# Nanobody interface notes: HPt domain-containing protein (Verrucomicrobiota)

Target, HPt domain-containing protein: MTTQPPTAELADLAEGLGHENVRTLVRTFLRDFPQSLIELASGDRRTQHRQAHSLKSNTRLIGMHELSARLALLEDRLAEEKGGDLTSQEFAAIEAEFAAVAAVLQEFARE
Starting nanobody, the first parent sequence, numbered sequentially along the chain: QVQLQESGGGSVQAGGSLRLSCVASGSDSSILLVDWYRQAPGKQRELVAGISLVGHAFYGDFVKGRFTISRDNAKNTVYLQMDSLKPEDTAVYYCAAIVLKGGGGIDEYWGHGTQVTVSS

Predicted starting complex, target first:
């Protein structure tokens, strides 16, 4: 039984690459996201900026636009010398937004 | 490995047009997303436009309909048509690609950049 892609972006990728390749992409995203959060929370500013950039691009690719927009604002702020550091409230919001979409992505990525 | 090469930069007067090209080579990997970024001296790099595998385009707010991104999959080329250029558009323009590798890995590759200079 094939679960339908949960975003238009994933549906478009599945049309171009096939469902199996897109499920593998989503599994890779879900596996790697928690480690990226650890680096975002505990890394130096350059590492935090790199993680914010990567997560922004990957979330945009798969159609998680609200999370991607949050990460884009964070990326921009971390790139500036006088930009404020990541706050615990922002980090919690990123975690909560990821958790809200993860179950849907996991269901789509099931074998 | 994917290699990206930008071309089409140059000097133009304000109000002019340029078309940038980003040519991908070197691998059978699937390119999932191609973005154009720009960076002016002393400024942070900023997203200009992006295009997905299936041709869905995204634009930065400052673009305001002046630029158009497109792709030609047969040539592995993404274009950025830049019209109504302003001196503020002066920057090095970079293409970046997110690719799917064998085994499901995702990598990001960058070109070396092409200079765009817009004179008043």
């Amino acid at each position: 039984m094939t679960t339908q892609p949960p975003t238009a972006e994933l549906a478009d990728l599945a049309e171009g690459l096939g469902h199996e390749n897109v499920r593998t992409l989503v599994r890779t995203f879900l596996r790697d996201f928690p480690q990226s959060l650890i680096e975002l929370a505990s890394g130096d500013r350059r590492t935090q900026h790199r993680q914010a950039h990567s997560l922004k691009s990957n979330t945009r690719l798969i159609g998680m636009h609200e999370l991607s927009a949050r990460l884009a604002l964070l990326e921009d702020r971390l790139a500036e010398e006088k930009g404020g550091d990541l706050t615990s409230q922002e980090f919690a919001a990123i975690e909560a937004e990821f958790a809200a979409v993860a179950a849907v992505l996991q269901e789509f990525a099931r074998e | 490995q994917v290699q990206l090469q930008e071309s089409g930069g140059g000097s133009v007067q304000a109000g002019g047009s340029l078309r940038l090209s980003c040519v991908a080579s070197g691998s059978d990997s699937s390119i999932l997303l191609v973005d154009w970024y720009r960076q002016a001296p002393g400024k942070q790099r900023e997203l200009v436009a992006g295009i997905s595998l299936v041709g869905h385009a995204f634009y930065g707010d400052f673009v305001k309909g002046r630029f158009t991104i497109s792709r030609d999959n047969a040539k592995n080329t993404v274009y950025l048509q830049m019209d109504s250029l302003k001196p503020e558009d002066t920057a090095v323009y970079y293409c970046a690609a997110i690719v799917l590798k064998g085994g499901g890995g995702i990598d990001e590759y960058w070109g070396h950049g092409t200079q765009v200079t817009v004179s008043s």

All structures here are modelled, and the effect of each mutation is inferred from how favorably a structure prediction model rates the interface, not from a measurement.

## Second and third loops: positions 54, 98 and 103

The first candidate carries valine 54 to isoleucine in CDR2, with isoleucine 98 to tryptophan and glycine 103 to tyrosine in CDR3. Predicted binding is essentially unchanged, so the parent sequence stays as it is. Val54 packs against the target's Asp12, and Ile54 also reaches Glu15. Trp98 rests on the target's Ser57, just as Ile98 does. Gly103 only grazes Thr24, whereas Tyr103 packs on Thr28 and its backbone hydrogen-bonds there. Ile106 gains contact with the target's Leu61, but Tyr37 loses its hydrogen bond to Lys56 and Leu53 its contact with Leu13. The gains and losses may roughly cancel.

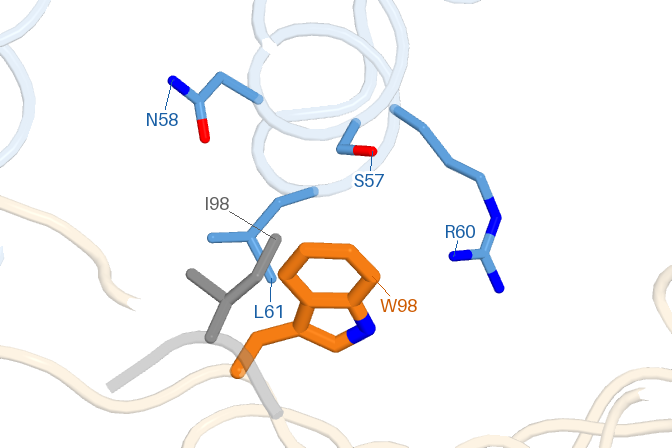
Isoleucine 98 to tryptophan near the target's Ser57, Asn58, Arg60 and Leu61, with the old side chain in gray, the new one in orange and target residues in blue. Only one of the repeated predictions is pictured each time, with dashes for its possible hydrogen bonds; the text follows the consensus of the predictions, so the two can differ.

## First loop, facing the target's Leu61

The next candidate has a single mutation in CDR1, leucine 33 to glycine. Predicted binding is weaker, and the parent sequence is kept. Leu33 packs on the target's Leu61. With Gly33 the model no longer places the binder confidently, so there are no new contacts to compare. Glycine has no side chain with which to cover a hydrophobic leucine, which probably accounts for the loss.

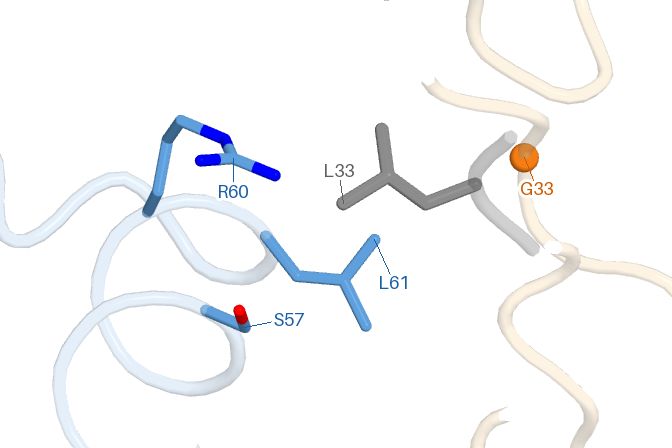
Leucine 33 to glycine, with the target's Ser57, Arg60 and Leu61.

Another candidate combines leucine 33 to proline in CDR1, phenylalanine 58 to methionine in CDR2 and leucine 100 to phenylalanine in CDR3. It is strongly disfavored by the calculation and is not carried forward. In the parent, Leu33 covers the target's Leu61, while Phe58 touches Arg60 lightly and Leu100 makes slight contact with Leu17 and Leu25. The variant's placement is too uncertain to show what replaces these contacts. Proline is smaller and more rigid than leucine, which may hurt at position 33, but the three mutations cannot be separated.

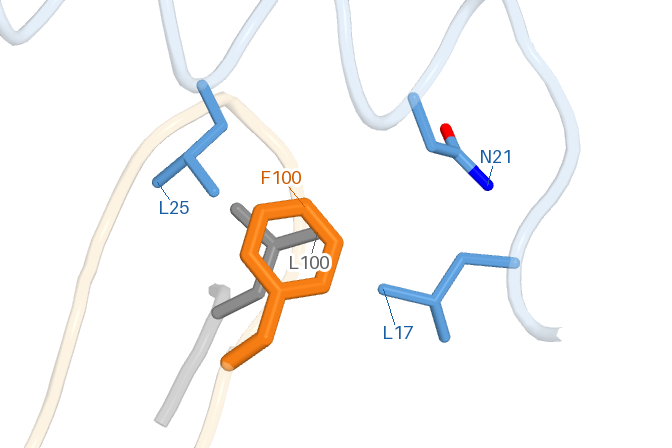
Leucine 100 to phenylalanine, with the target's Leu17, Asn21 and Leu25.

Serine 30 to tyrosine and leucine 32 to tyrosine, both in CDR1, are tried with isoleucine 106 to valine in CDR3. The set is predicted to impair binding severely, and the parent sequence remains in place. Ser30 comes only marginally near the target's Leu17, Leu32 packs on Leu61, and Ile106 packs on Leu25. No reliable arrangement emerges for the mutant side chains. Tyrosine brings both bulk and a polar hydroxyl to a leucine-rich surface, a plausible problem, though no single mutation can be blamed.

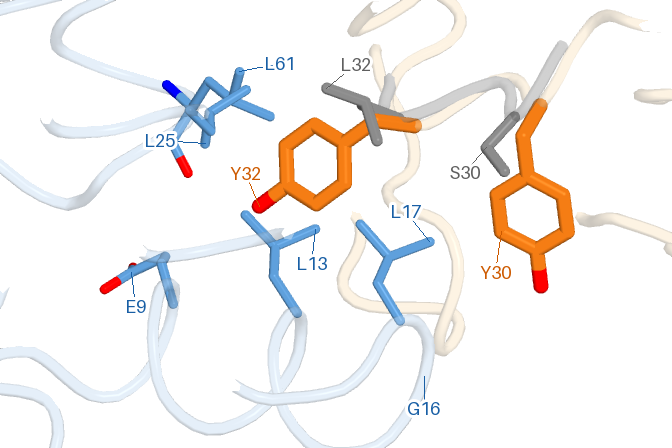
Leucine 32 to tyrosine and serine 30 to tyrosine, laid onto the earlier design's pose, near the target's Glu9, Leu13, Gly16, Leu17, Leu25 and Leu61.

The following candidate pairs leucine 32 to glutamine in CDR1 with isoleucine 98 to valine and glycine 103 to isoleucine in CDR3. The combination is computed to be highly unfavorable, leaving the parent sequence unchanged. Leu32 packs on the target's Leu61, Ile98 on Ser57, and Gly103 scarcely meets Thr24. The model does not settle on a trustworthy position for the variant. Glutamine's polar side chain is a poor match for Leu61, which may contribute, but the effects of the other two mutations remain mixed in.

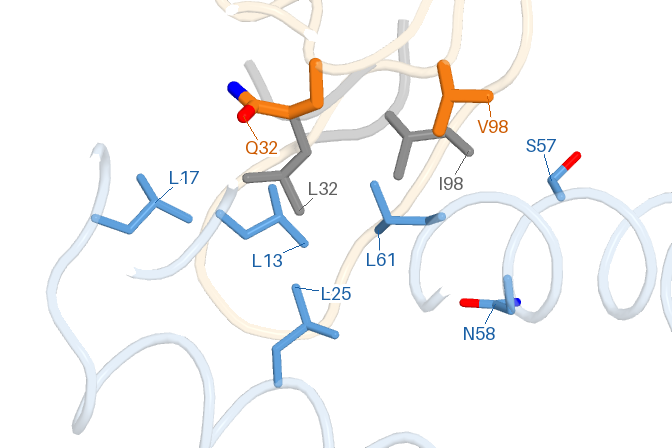
Leucine 32 to glutamine and isoleucine 98 to valine, with the target's Leu13, Leu17, Leu25, Ser57, Asn58 and Leu61.

Here leucine 32 to phenylalanine and leucine 33 to asparagine in CDR1 come with glutamate 108 to lysine in CDR3. Predicted binding is much weaker, and none of the three is kept. Both leucines pack on the target's Leu61, and Glu108 hydrogen-bonds to His53. The replacement contacts cannot be read with confidence. Asparagine is polar where Leu33 meets a hydrophobic partner, and lysine reverses the charge beside His53; either change may matter, and the trial does not tell them apart.

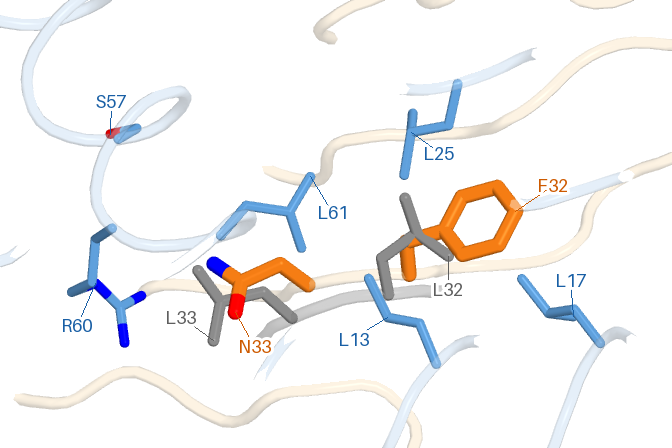
Leucine 32 to phenylalanine and leucine 33 to asparagine, near the target's Leu13, Leu17, Leu25, Ser57, Arg60 and Leu61.

Leucine 32 to isoleucine in CDR1 is now combined with leucine 53 to tyrosine and histidine 56 to tyrosine in CDR2. The calculation disfavors this candidate by a wide margin, so the parent sequence stands. Leu32 packs on the target's Leu61; Leu53 sits against Leu13, Gly16 and Leu17; His56 hydrogen-bonds to Asp12. The model is unsure how the altered binder would sit. Tyrosine may be too large or too polar for the place Leu53 fills, but its share of the loss is unknown.

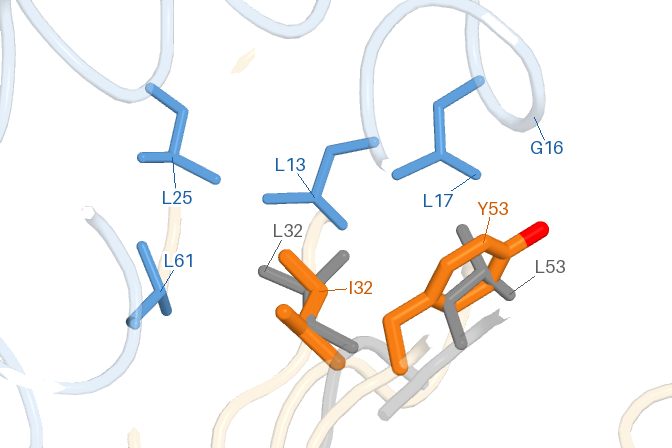
Leucine 53 to tyrosine and leucine 32 to isoleucine, with the target's Leu13, Gly16, Leu17, Leu25 and Leu61.

A further candidate changes one CDR1 residue, leucine 33 to tryptophan. Predicted binding is stronger, and Trp33 enters the parent sequence. Where Leu33 packs on the target's Leu61 alone, Trp33 packs on both Arg60 and Leu61. The larger aromatic side chain likely covers more of the target surface while keeping the hydrophobic contact.

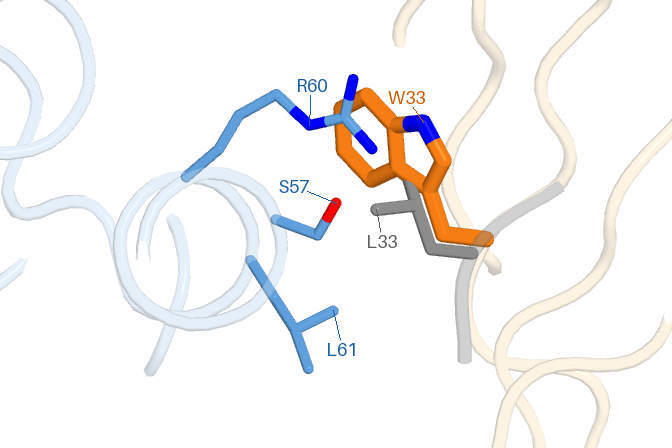
Leucine 33 to tryptophan beside the target's Ser57, Arg60 and Leu61.

## Second loop, near the target's Asp12 to Leu17, and position 32

Two neighbors in CDR2 change next: leucine 53 to methionine and valine 54 to arginine. The pair is predicted to impair binding greatly, and the parent sequence keeps Leu53 and Val54. Leu53 packs on the target's Leu13, Gly16 and Leu17, and Val54 on Asp12. No dependable pose is available for the variant. Arginine's charge should suit Asp12, so charge does not explain the result; its size might, but the pair leaves this open.

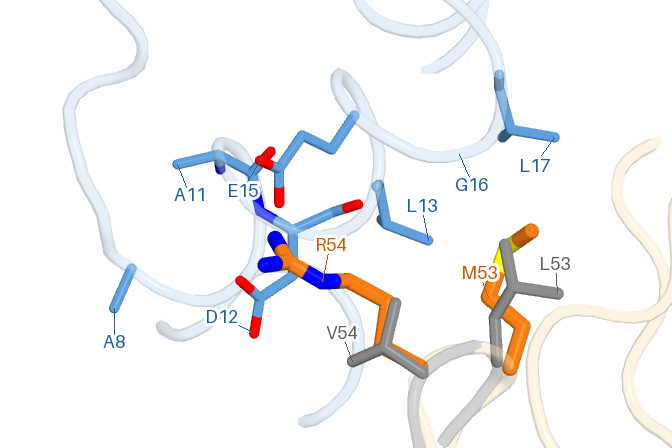
Valine 54 to arginine and leucine 53 to methionine, laid onto the earlier design's pose, with the target's Ala8, Ala11, Asp12, Leu13, Glu15, Gly16 and Leu17.

In CDR1, leucine 32 to serine is tested alone. This mutation is computed to be strongly unfavorable, and Leu32 is retained. In the current parent, Leu32 packs on both Leu17 and Leu61 of the target. Ser32 leaves the model without a confident placement. A small, polar side chain is a weak substitute for leucine between hydrophobic partners, which is the likely reason.

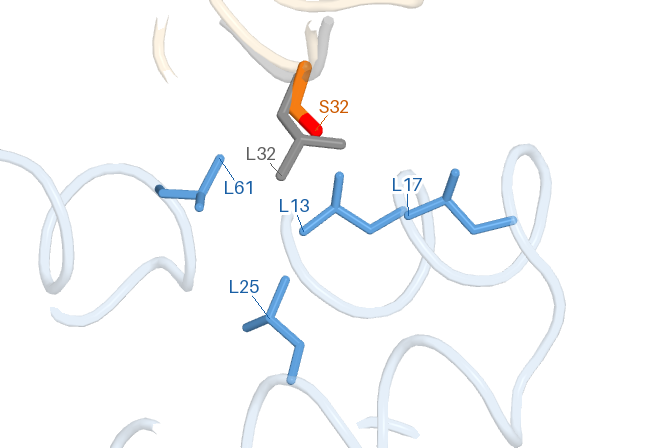
Leucine 32 to serine, laid onto the earlier design's pose, near the target's Leu13, Leu17, Leu25 and Leu61.

Serine 52 to asparagine and leucine 53 to isoleucine, both in CDR2, make up another candidate. The pair is favored by the calculation, and both mutations join the parent sequence. Ser52 has no lasting contact with the target, whereas Asn52 hydrogen-bonds to Asp12. Ile53 retains Leu53's contacts with Leu13, Gly16 and Leu17. Elsewhere, Leu32 adds Leu13 and Val54 adds Glu15, while Ile106 loses Leu25 and Glu108 loses its packing on His53. The new polar contact with acidic Asp12 may help, though the two mutations were not tested apart.

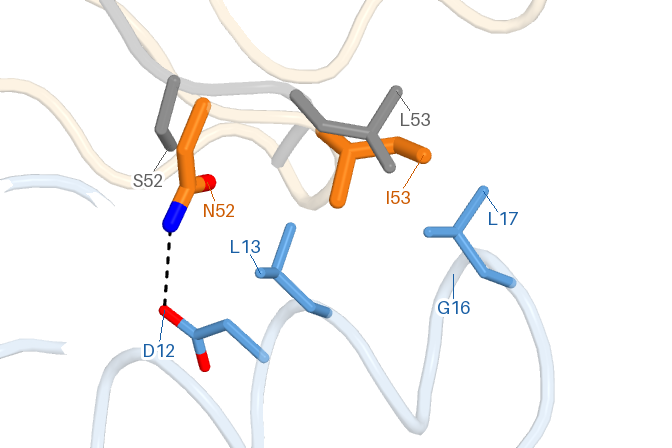
Leucine 53 to isoleucine and serine 52 to asparagine, with the target's Asp12, Leu13, Gly16 and Leu17.

## Third loop, with positions 33 and 53

One CDR3 residue changes in this candidate, isoleucine 106 to serine. Predicted binding is weaker, so Ile106 stays. In this parent, Ile106 packs on the target's Leu61; Ser106 merely skims Leu25 and Asn58. The hydrogen bond from the backbone of Gly103 to Thr28 also disappears. Serine's short, polar side chain probably gives too little hydrophobic cover.

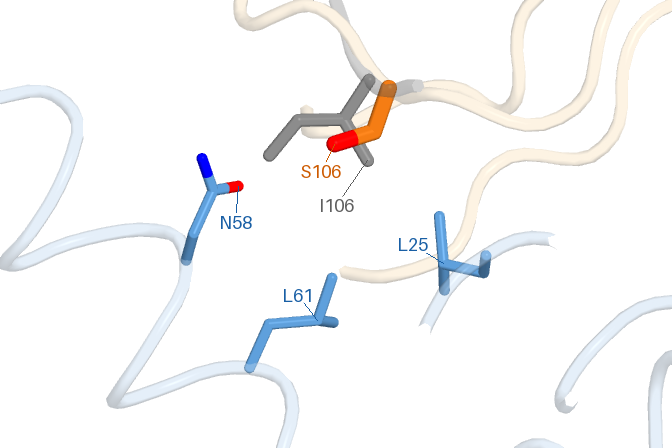
Isoleucine 106 to serine near the target's Leu25, Asn58 and Leu61.

Tryptophan 33 to leucine in CDR1 is paired with isoleucine 53 to leucine in CDR2. Together they are predicted to improve binding, and both are carried forward, alongside the existing Asn52. Leu33 keeps the target's Leu61 but gives up Arg60, and Leu53 holds the same three residues as Ile53. Other contacts appear: Tyr37 hydrogen-bonds to Lys56, Ile106 packs on Leu25, and Glu108 packs on His53. These may outweigh the loss at Arg60. Tryptophan's earlier advantage therefore seems to depend on its surroundings.

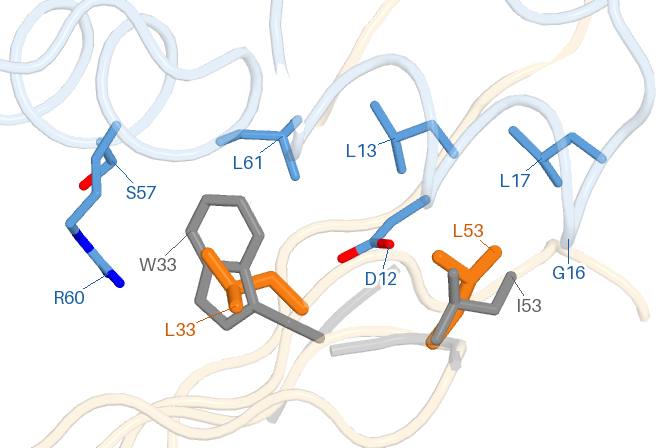
Isoleucine 53 to leucine and tryptophan 33 to leucine, with the target's Asp12, Leu13, Gly16, Leu17, Ser57, Arg60 and Leu61.

This candidate joins leucine 53 to methionine in CDR2 with glycine 105 to asparagine and isoleucine 106 to methionine in CDR3. The trio is computed to be favorable, and all three mutations enter the parent sequence. Met53 preserves the contacts with the target's Leu13, Gly16 and Leu17. Asn105 makes only light contact, with Thr28, Arg31 and Asp32, where Gly105 just brushes Thr28. Met106 stays on Leu25 and adds Asn58. Methionine's longer, flexible side chain may explain that extra reach, but credit for the gain cannot be divided.

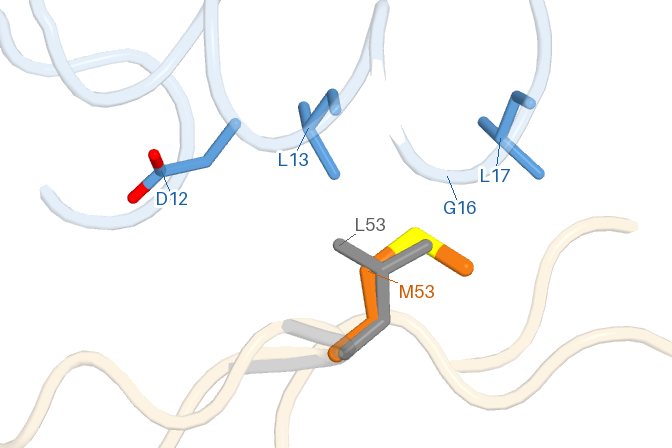
Leucine 53 to methionine beside the target's Asp12, Leu13, Gly16 and Leu17.

Glutamate 108 to tyrosine in CDR3 is examined by itself. It is predicted to impair binding, and Glu108 remains. The contacts alone do not explain this: Tyr108 still hydrogen-bonds to and packs on the target's His53, and it adds Ser57, while Ile98 gains Leu61. Losing glutamate's negative charge beside His53 is one possible cause.

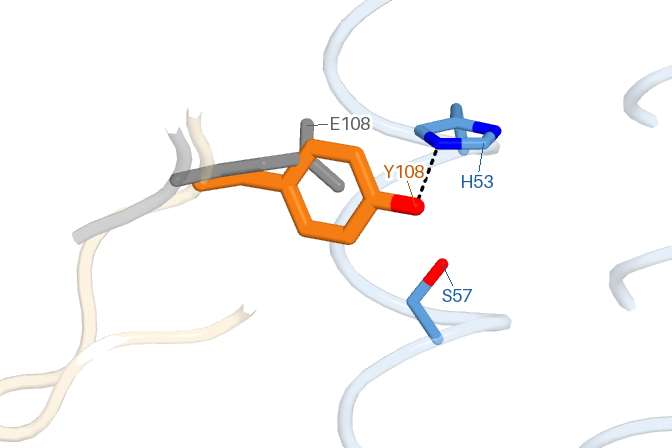
Glutamate 108 to tyrosine, with the target's His53 and Ser57.

Valine 54 to phenylalanine in CDR2 and isoleucine 98 to tyrosine in CDR3 form the next candidate. Predicted binding is far weaker, and the parent sequence is left alone. Val54 packs on the target's Asp12 and Glu15, and Ile98 on Ser57. The variant has no pose firm enough to interpret. A bulky aromatic ring beside two acidic residues may fit poorly, but the pair does not isolate position 54.

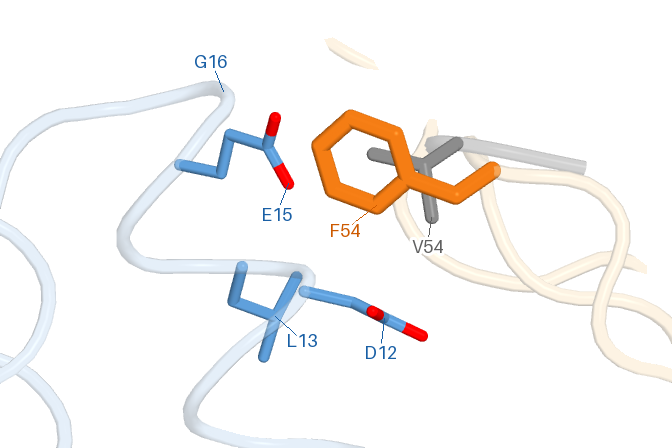
Valine 54 to phenylalanine near the target's Asp12, Leu13, Glu15 and Gly16.

## The best design

Best design overall: QVQLQESGGGSVQAGGSLRLSCVASGSDSSILLVDWYRQAPGKQRELVAGINMVGHAFYGDFVKGRFTISRDNAKNTVYLQMDSLKPEDTAVYYCAAIVLKGGGNMDEYWGHGTQVTVSS

It differs from the starting nanobody by Asn52, Met53, Asn105 and Met106, and its predicted binding is far stronger.

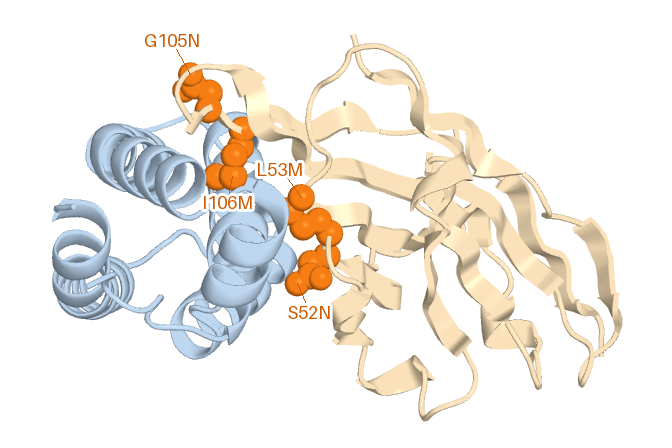
The whole final complex, with the target in pale blue, the binder in pale orange and the side chains that differ from the start as orange spheres.

## What this target wants from a binder

The predictions favor a hydrophobic center flanked by polar and charged contacts. Leucine is the safest choice at position 32, where it meets the target's Leu13, Leu17 and Leu61. Serine alone is highly unfavorable there, and every combination replacing Leu32 also fares badly. Position 33 needs hydrophobic cover for Leu61: glycine alone weakens predicted binding, while leucine or tryptophan can serve, depending on the surrounding sequence.

In CDR2, Asn52 offers a hydrogen bond to Asp12, and position 53 accepts leucine, isoleucine or methionine against Leu13, Gly16 and Leu17. Val54 is best kept compact; arginine and phenylalanine appear only in strongly disfavored pairs, so the warning against them is tentative.

In CDR3, position 106 favors a sizeable hydrophobic side chain near Leu25 and Asn58, not serine. Glu108 suits His53 better than tyrosine does, even though tyrosine keeps the contact. Asp35 and Arg45 form modelled salt bridges with the target's Arg60 and Glu75; neither was varied, so they are sensible to preserve but untested.